Student: How does a small protein hold on to a surface that mixes greasy side chains with charged ones? That is the problem posed by our target, a DUF3368 domain-containing protein from Hydrogenothermaceae, and we start from a 63-residue minibinder.

Target: MRKVVSNTTPILSFIKLNRIDILEKIYERILIPEAVFGEIQEGKNKYYIDISKEPWIEILKVENRKILEQLEKELDKGEAEAIALSLELPADLLLIDEKLGRRIAEEKGIKISGTIGILIKAKKQGIIKEVKPFIYELIEKGNYYEESFIKLILQHTGEM

Starting binder: NNDEDIEKIIELFKKFSLKEKIEATDEFYDYFFGYSDDDDDDDEEDKKRLLKKMKKDIKKEAA

This is the structural model for those sequences.
Amino acid sequence: MRKVVSNTTPILSFIKLNRIDILEKIYERILIPEAVFGEIQEGKNKYYIDISKEPWIEILKVENRKILEQLEKELDKGEAEAIALSLELPADLLLIDEKLGRRIAEEKGIKISGTIGILIKAKKQGIIKEVKPFIYELIEKGNYYEESFIKLILQHTGEM
Amino acid sequence: NNDEDIEKIIELFKKFSLKEKIEATDEFYDYFFGYSDDDDDDDEEDKKRLLKKMKKDIKKEAA
Repeated sequence: MRKVVSNTTPILSFIKLNRIDILEKIYERILIPEAVFGEIQEGKNKYYIDISKEPWIEILKVENRKILEQLEKELDKGEAEAIALSLELPADLLLIDEKLGRRIAEEKGIKISGTIGILIKAKKQGIIKEVKPFIYELIEKGNYYEESFIKLILQHTGEM
Repeated sequence: NNDEDIEKIIELFKKFSLKEKIEATDEFYDYFFGYSDDDDDDDEEDKKRLLKKMKKDIKKEAA
């Protein structure tokens, strides 16, 4: 079974969509560090659910504190723990949306994806029919995407 | 087929304003360099080639 680690933002996006099932269907099991679990469970946004009840989400502790301390110099705690956990396991894939975190993960040889990549994968697997309605729902719910970027994605998925 | 899809993406991209091209490439850069969910499912070389074409088009227009 693949080791898939996720940061906070991709999980929150699928909570916003009320389609967290998509993550389970694609990845079967997702690993999150304690900081990411804490960020999701703070309940500060409108779209809270209790992910501790999802048996396919496993919460893991980061053991390598030295690497974590180095990452925390540039990244927030959730991102730092997600990358540190990905190095420690090692992870086959890290789900992360933030630009700086993505670049640091890639520099360290971690394969990554994010919310848009997950939606594209879901369409390829037949889990969803189209990516377009999900992108616009995320925009309605506070995510930001440049219109030109959306056009390229939809051209790529054949939804123009 | 991937080559046909890439050409359609480039045709659309060339119609954007310079500002739109820069914004789209910046976001698309994160998608292409960070997406490798399945090695057989995506042609990494074709994705890198697409990004290189996009950056080359921007550079030519800005000159």

Tutor: Nonpolar groups gain from being covered, while polar groups need partners to replace the water they lose. Every structure and outcome here is computed, and none is measured. Each variant is compared with the parent sequence, meaning the best design so far.

Student: What does L12Y+Y31M do to the strength of the complex?

Tutor: It is predicted to weaken it greatly, leaving no reliable pose. Leu12, in the binder's first helix, packs against target Lys151, Gln155 and Met160, while Tyr31 in the second helix only grazes target Arg102 and Gly117. A bulky tyrosine may not fit the leucine's place, but either substitution could be responsible.

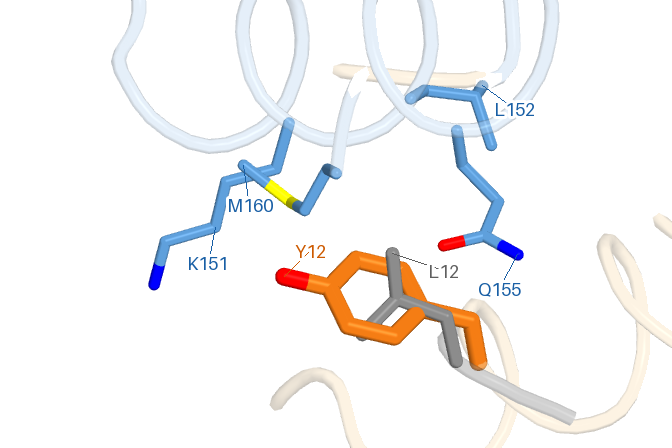
L12Y beside target Lys151, Leu152, Gln155 and Met160, with the old side chain gray, the new one orange and target residues blue. Throughout, dashed lines are the polar contacts of just the one model drawn; a bond that most other predictions lack is treated as absent in the text.

Student: Consider E20P+F33D. Does it raise, lower or preserve binding?

Tutor: It lowers predicted binding sharply, and no convincing complex forms. Binder Glu20, in helix 2, rests on target Ser148 and makes a backbone hydrogen bond to it, an arrangement that proline could disturb. Loop residue Phe33 only brushes target Glu106, but aspartate there might bring like charges together.

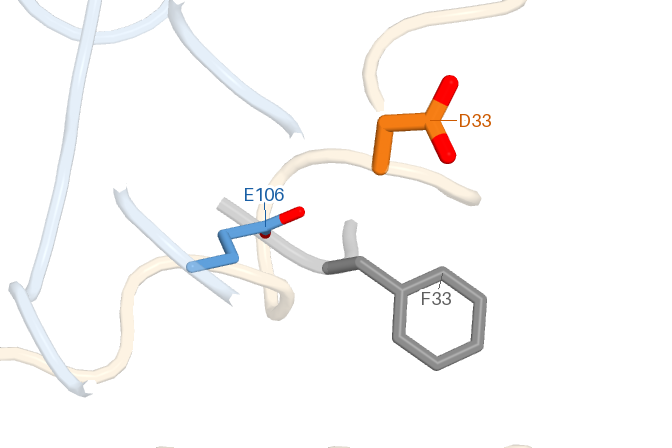
F33D near target Glu106, overlaid on the parent's pose.

Student: Would the E27Q+D57Y variant hurt the binder's grip?

Tutor: No, it is predicted to improve it, and this becomes the parent sequence. In helix 2, Glu27 sits close to another negative charge, target Glu146. Neutral Gln27 keeps the packing on Glu146 and Phe149, adds Tyr145, and hydrogen bonds to the Glu146 backbone. Position 57 in helix 3 has no steady target contact either way, so relieved repulsion is the likelier explanation, though it is not isolated.

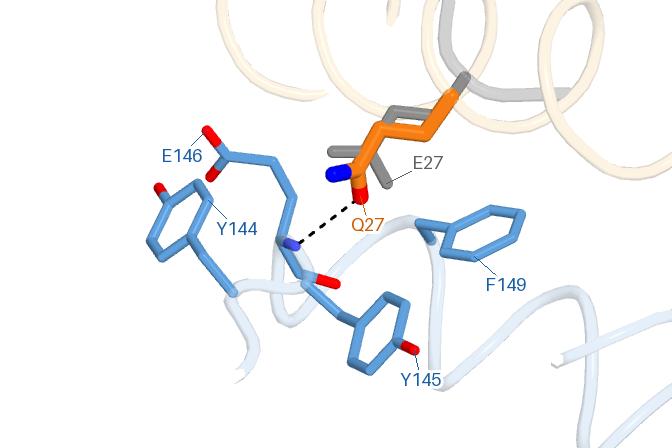
E27Q with target Tyr144, Tyr145, Glu146 and Phe149.

Student: Explain what M54Y does to binding.

Tutor: It severely impairs predicted binding, with no dependable pose. Met54, in helix 3, hardly reaches target Leu152, so the contacts don't explain this. Perhaps the rigid ring disrupts packing among the binder's own helices.

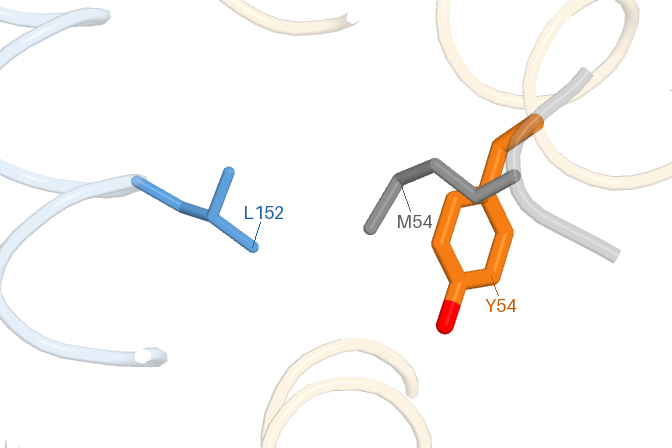
M54Y near target Leu152.

Student: State whether L12R+E20R+A24P is favourable or unfavourable.

Tutor: Strongly unfavourable in the model, which finds no clear placement. Arginine puts a positive charge where Leu12 packs on target Lys151, Leu152 and Gln155. Glu20 and Ala24 both lie against target Ser148; one reverses its charge and the other becomes a proline inside helix 2. Any of these might suffice.

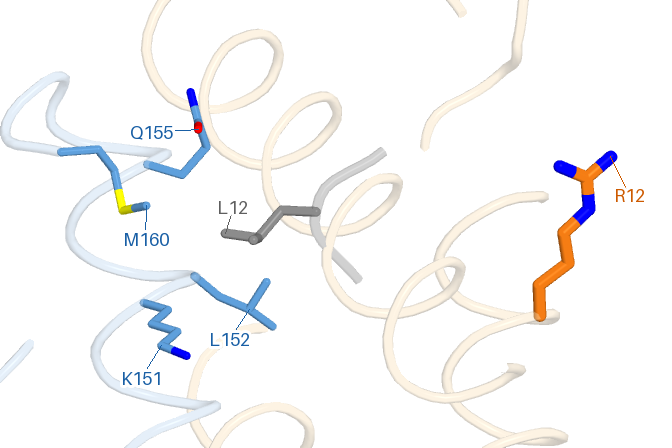
L12R with target Lys151, Leu152, Gln155 and Met160, overlaid on the parent's pose.

Student: What does F16Y do to the complex?

Tutor: It weakens it in the prediction. Phe16, in the loop after helix 1, packs on target Ser148, Lys151 and Leu152. Tyrosine adds a hydrogen bond to the Ser148 backbone but loses Lys151, and binder Glu20 stops packing on Ser148. Even with a new salt bridge from binder Asp43 to target Lys124, the hydroxyl apparently costs more than it returns.

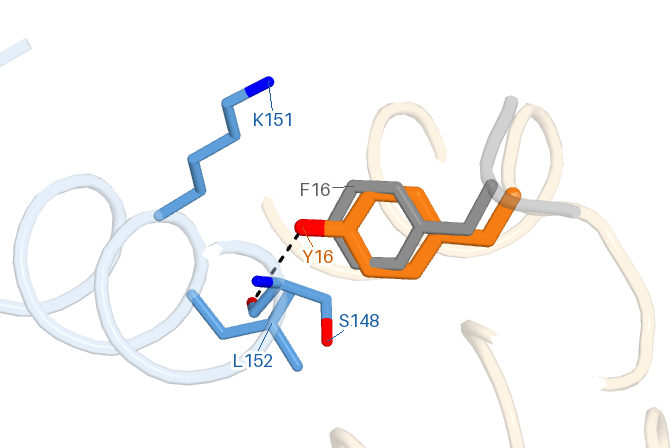
F16Y with target Ser148, Lys151 and Leu152.

Student: Does F16L+Y29H raise, lower or preserve binding?

Tutor: It lowers modelled binding so far that no pose is trustworthy. Leucine is still nonpolar, but may not cover target Ser148, Lys151 and Leu152 as the flat ring does. Tyr29 in helix 2 makes only glancing contact with target Glu106, though its replacement could also matter.

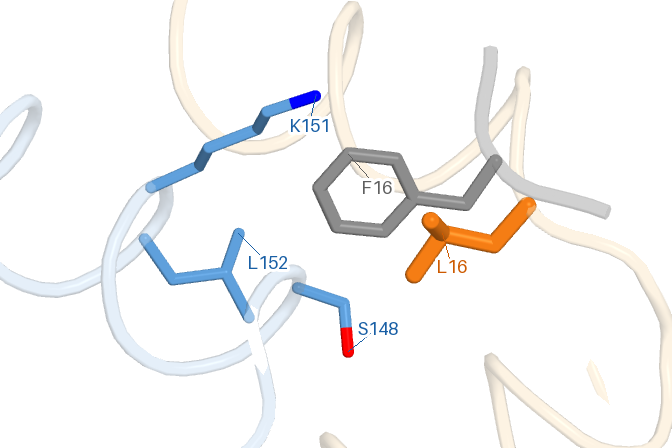
F16L with target Ser148, Lys151 and Leu152.

Student: Would I9R+F13A+F32W hurt the grip?

Tutor: Yes, it is expected to weaken it drastically, with no settled pose. In helix 1, Ile9 packs on target Gln155 and His156, and Phe13 on Leu152. In helix 2, Phe32 lies against target Ile120, Ile153 and His156. This nonpolar face is charged, hollowed out and enlarged at once, so the blame cannot be divided.

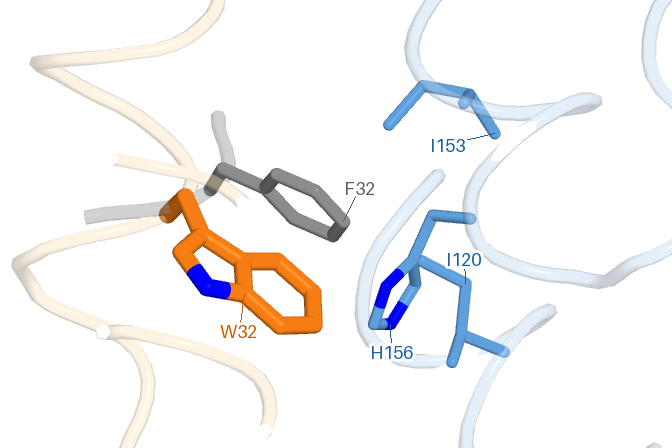
F32W with target Ile120, Ile153 and His156.

Student: Explain what D5L+D30N+G34E does to binding.

Tutor: It enhances predicted binding, and we carry it forward. In helix 1, Leu5 packs on target His156, where aspartate had no steady contact. In the loop after helix 2, Glu34 packs on and hydrogen bonds to target Ser113, which glycine scarcely reached. Asn30, in helix 2, gives up a salt bridge to target Arg102 but keeps its backbone hydrogen bond to it and its packing on Lys99. Binder Phe32, Phe33 and Tyr35 also gain contacts, so no single substitution can take the credit.

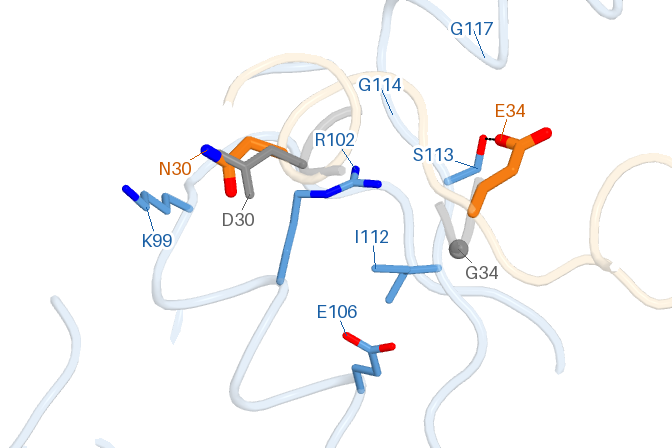
G34E and D30N with target Lys99, Arg102, Glu106 and Ser113.

Student: Is E20L+D26E favourable or unfavourable?

Tutor: Very unfavourable, the prediction says, with no credible pose. Leucine replaces the polar Glu20 beside target Ser148. Further along helix 2, Asp26 forms a salt bridge with target Lys99, and glutamate keeps the charge but changes its reach. The contacts don't show which matters more.

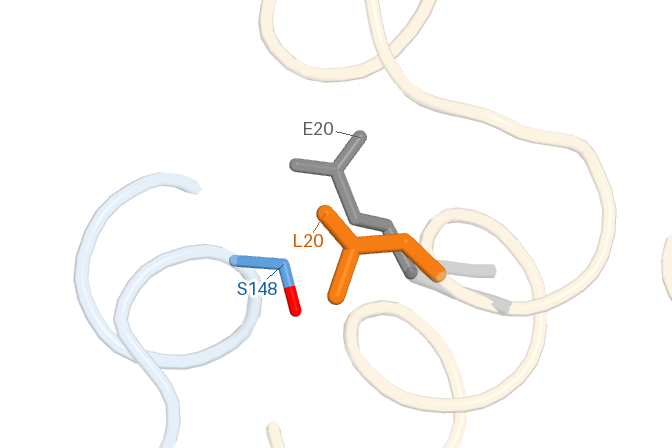
E20L beside target Ser148, overlaid on the parent's pose.

Student: What does K8R+Y29I do to the strength of the complex?

Tutor: It weakens the modelled complex greatly. In helix 1, Arg8 packs on target Gln155 more than lysine did, and binder Asp37 gains a salt bridge to target Arg2. But Ile29 cannot make tyrosine's hydrogen bond to target Glu106, and the contacts just gained by binder Phe32, Phe33 and Tyr35 disappear. Tyr29 may help position that stretch.

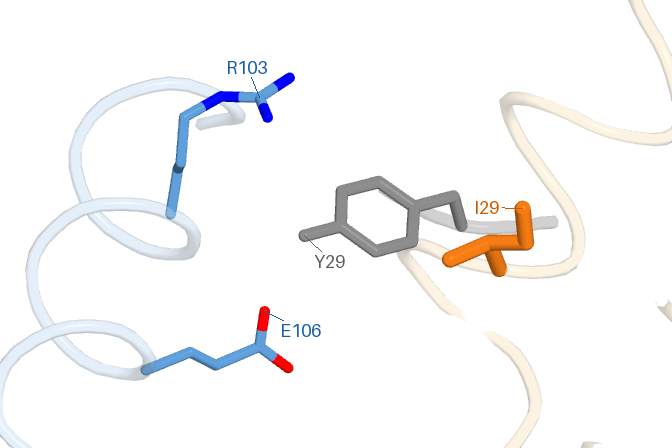
Y29I with target Arg103 and Glu106.

Student: Consider Y31K. Does it raise, lower or preserve binding?

Tutor: It raises predicted binding and gives us a new parent sequence. Tyr31 by now packs on target Tyr145 and Phe149, and lysine does too, as its long hydrocarbon stem allows. The benefit may come from how the neighbours settle: binder Ala24 reaches target Leu152, Phe32 reaches Ile116, and Glu34 forms a salt bridge with Arg102, although binder Tyr35, Asp37 and Asp38 lose contacts.

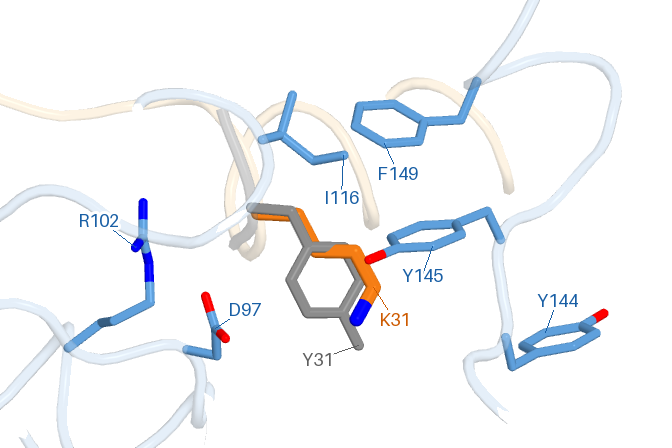
Y31K with target Asp97, Arg102, Ile116, Tyr145 and Phe149.

Student: Would Y29W+F32Q hurt the grip?

Tutor: Yes, the predicted loss is large. Phe32 packs among target Ile116, Ile120, Phe149, Ile153 and His156, whereas glutamine offers only a hydrogen bond to His156. Trp29 also loses tyrosine's packing on target Arg103. Binder Phe28 and Lys31 pick up some nonpolar contact, but apparently too little to replace a ring in that greasy patch.

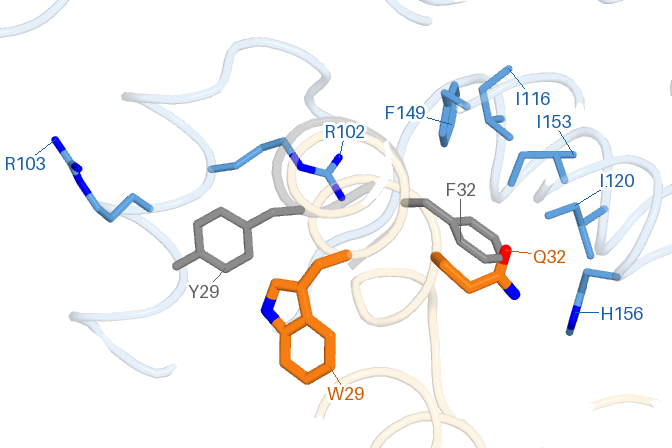
F32Q and Y29W with target Arg103, Ile116, Ile120, Phe149, Ile153 and His156.

Student: Explain what F16Y+Q27R does to binding.

Tutor: It badly impairs computed binding, and no firm pose remains. F16Y was already unfavourable alone. Arginine might seem a good partner for target Glu146, but it may be too large for the place where Gln27 lies on Tyr145 and Phe149 and bonds to the Glu146 backbone.

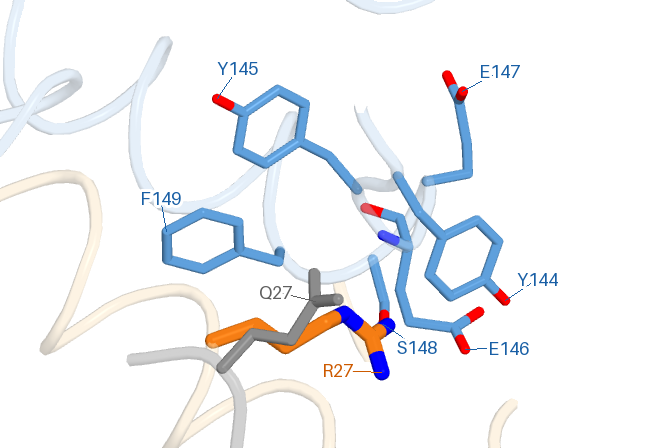
Q27R with target Tyr145, Glu146 and Phe149, overlaid on the parent's pose.

Student: State whether K8T+E34L+D37S is favourable or unfavourable.

Tutor: It is predicted to be highly unfavourable. Thr8 still packs on target Gln155, but the loop changes considerably. Glu34 pairs with target Arg102 and hydrogen bonds to Ser113 and the Gly114 backbone; leucine can do none of that and moves to Ile120 and His156. Ser37 replaces salt bridges to target Arg2 and Lys121 with a hydrogen bond to Arg2. The loop probably depends on those acidic anchors.

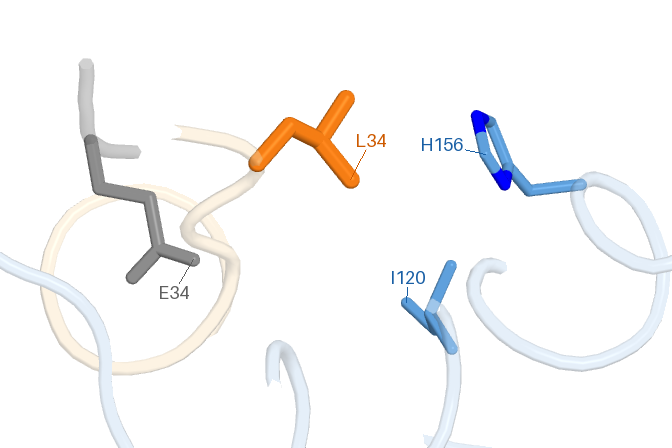
E34L with target Ile120 and His156, the old binder overlaid on the new pose.

Student: What does A24G do to the complex?

Tutor: It weakens it markedly in the prediction, leaving the pose uncertain. Alanine's methyl group packs on target Ser148 and Leu152. Glycine removes it and makes helix 2 more flexible, so both fit and helix stability may suffer.

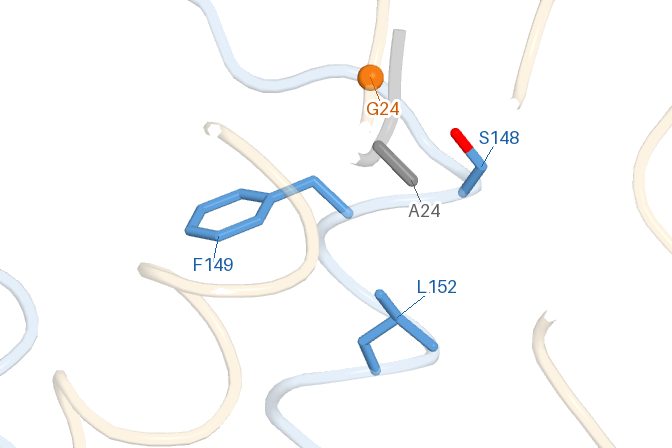
A24G with target Ser148, Phe149 and Leu152, overlaid on the parent's pose.

Student: Does D43E+E44Y raise, lower or preserve binding?

Tutor: It raises modelled binding, so it becomes the parent sequence. In helix 3, Asp43 hydrogen bonds to target His156, while the longer Glu43 forms a salt bridge with Lys124 instead. Binder Asp38 gains one with target Lys121, though Phe32 loses Ile116. Better charge pairing is a plausible cause. Position 44 has no steady target contact before or after, but could act indirectly.

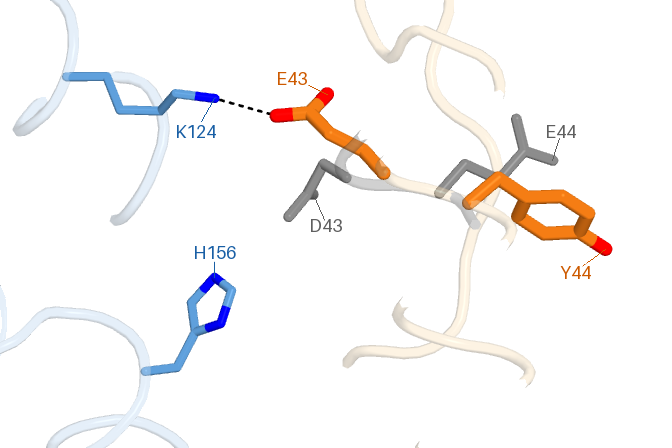
D43E and E44Y with target Lys124 and His156.

Student: Would F32Y+E34D+D37Y hurt the grip?

Tutor: Yes, it is expected to weaken binding. Tyr32 stays in the nonpolar patch and hydrogen bonds to target His156. The shorter Asp34 keeps the salt bridge to target Arg102 but loses the hydrogen bonds to Ser113 and Gly114. Tyr37 packs on target Arg2 and Leu93 without the salt bridge to Arg2. These lost polar links may explain the decline, so the tyrosine at 32 cannot be judged alone.

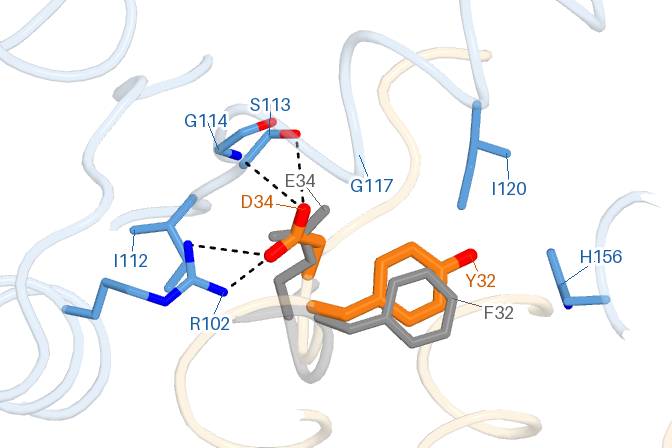
F32Y and E34D with target Arg102, Ser113, Gly114, Ile120 and His156.

Student: Explain what N30D does to binding.

Tutor: It leaves predicted binding essentially unchanged, and the parent sequence stays. Either residue packs on target Lys99 and makes a backbone hydrogen bond to Arg102, which needs no side-chain charge. This suggests that D30N contributed little earlier, although its surroundings have since changed.

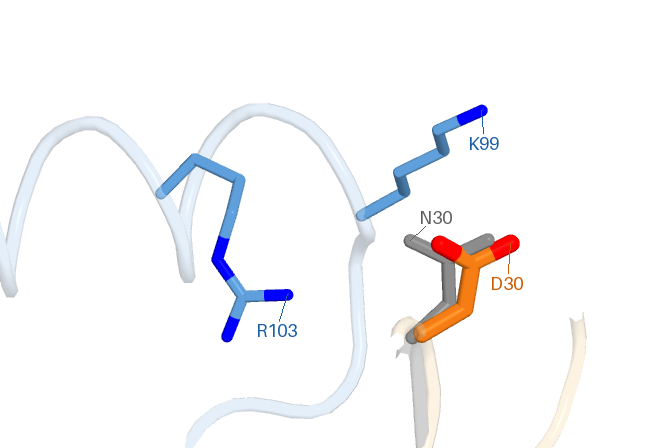
N30D with target Lys99 and Arg103.

Student: Which design is best overall?

Tutor: The one carrying D5L+E27Q+D30N+Y31K+G34E+D43E+E44Y+D57Y. It is predicted to bind far better than the starting binder, with a confidently modelled interface.

Final binder: NNDELIEKIIELFKKFSLKEKIEATDQFYNKFFEYSDDDDDDEYEDKKRLLKKMKKYIKKEAA

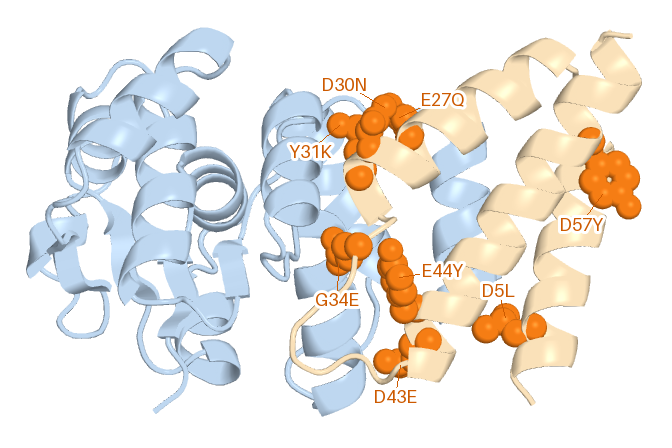
The whole final complex, with the target pale blue, the binder pale orange and side chains that differ from the start shown as orange spheres.

Student: So what does this target want from a binder?

Tutor: The predictions favour a closely fitted nonpolar face. Binder Leu5, Ile9, Leu12, Phe13, Phe16 and Ala24 cover the target helix running from Ser148 to His156, while Phe28 meets Phe149 and Phe32 lies among Ile120, Phe149, Ile153 and His156. Single substitutions support phenylalanine over tyrosine at 16, alanine over glycine at 24, lysine over tyrosine at 31, and methionine over tyrosine at 54.

Around that face they favour polar groups with suitable charge and reach, though this evidence comes mostly from combined substitutions. Neutral Gln27 suits target Glu146, and Glu34 reaches Arg102, Ser113 and Gly114. Binder Asp37, Asp38 and Glu43 pair with target Arg2, Lys121 and Lys124 respectively. Position 30 accepts asparagine or aspartate.

The predictions argue against putting charges or cavities in the nonpolar face, placing proline or glycine in helix 2, and shortening or neutralising the loop's acidic anchors. Replacing Glu20 or Tyr29 also looks risky, although neither is tested alone.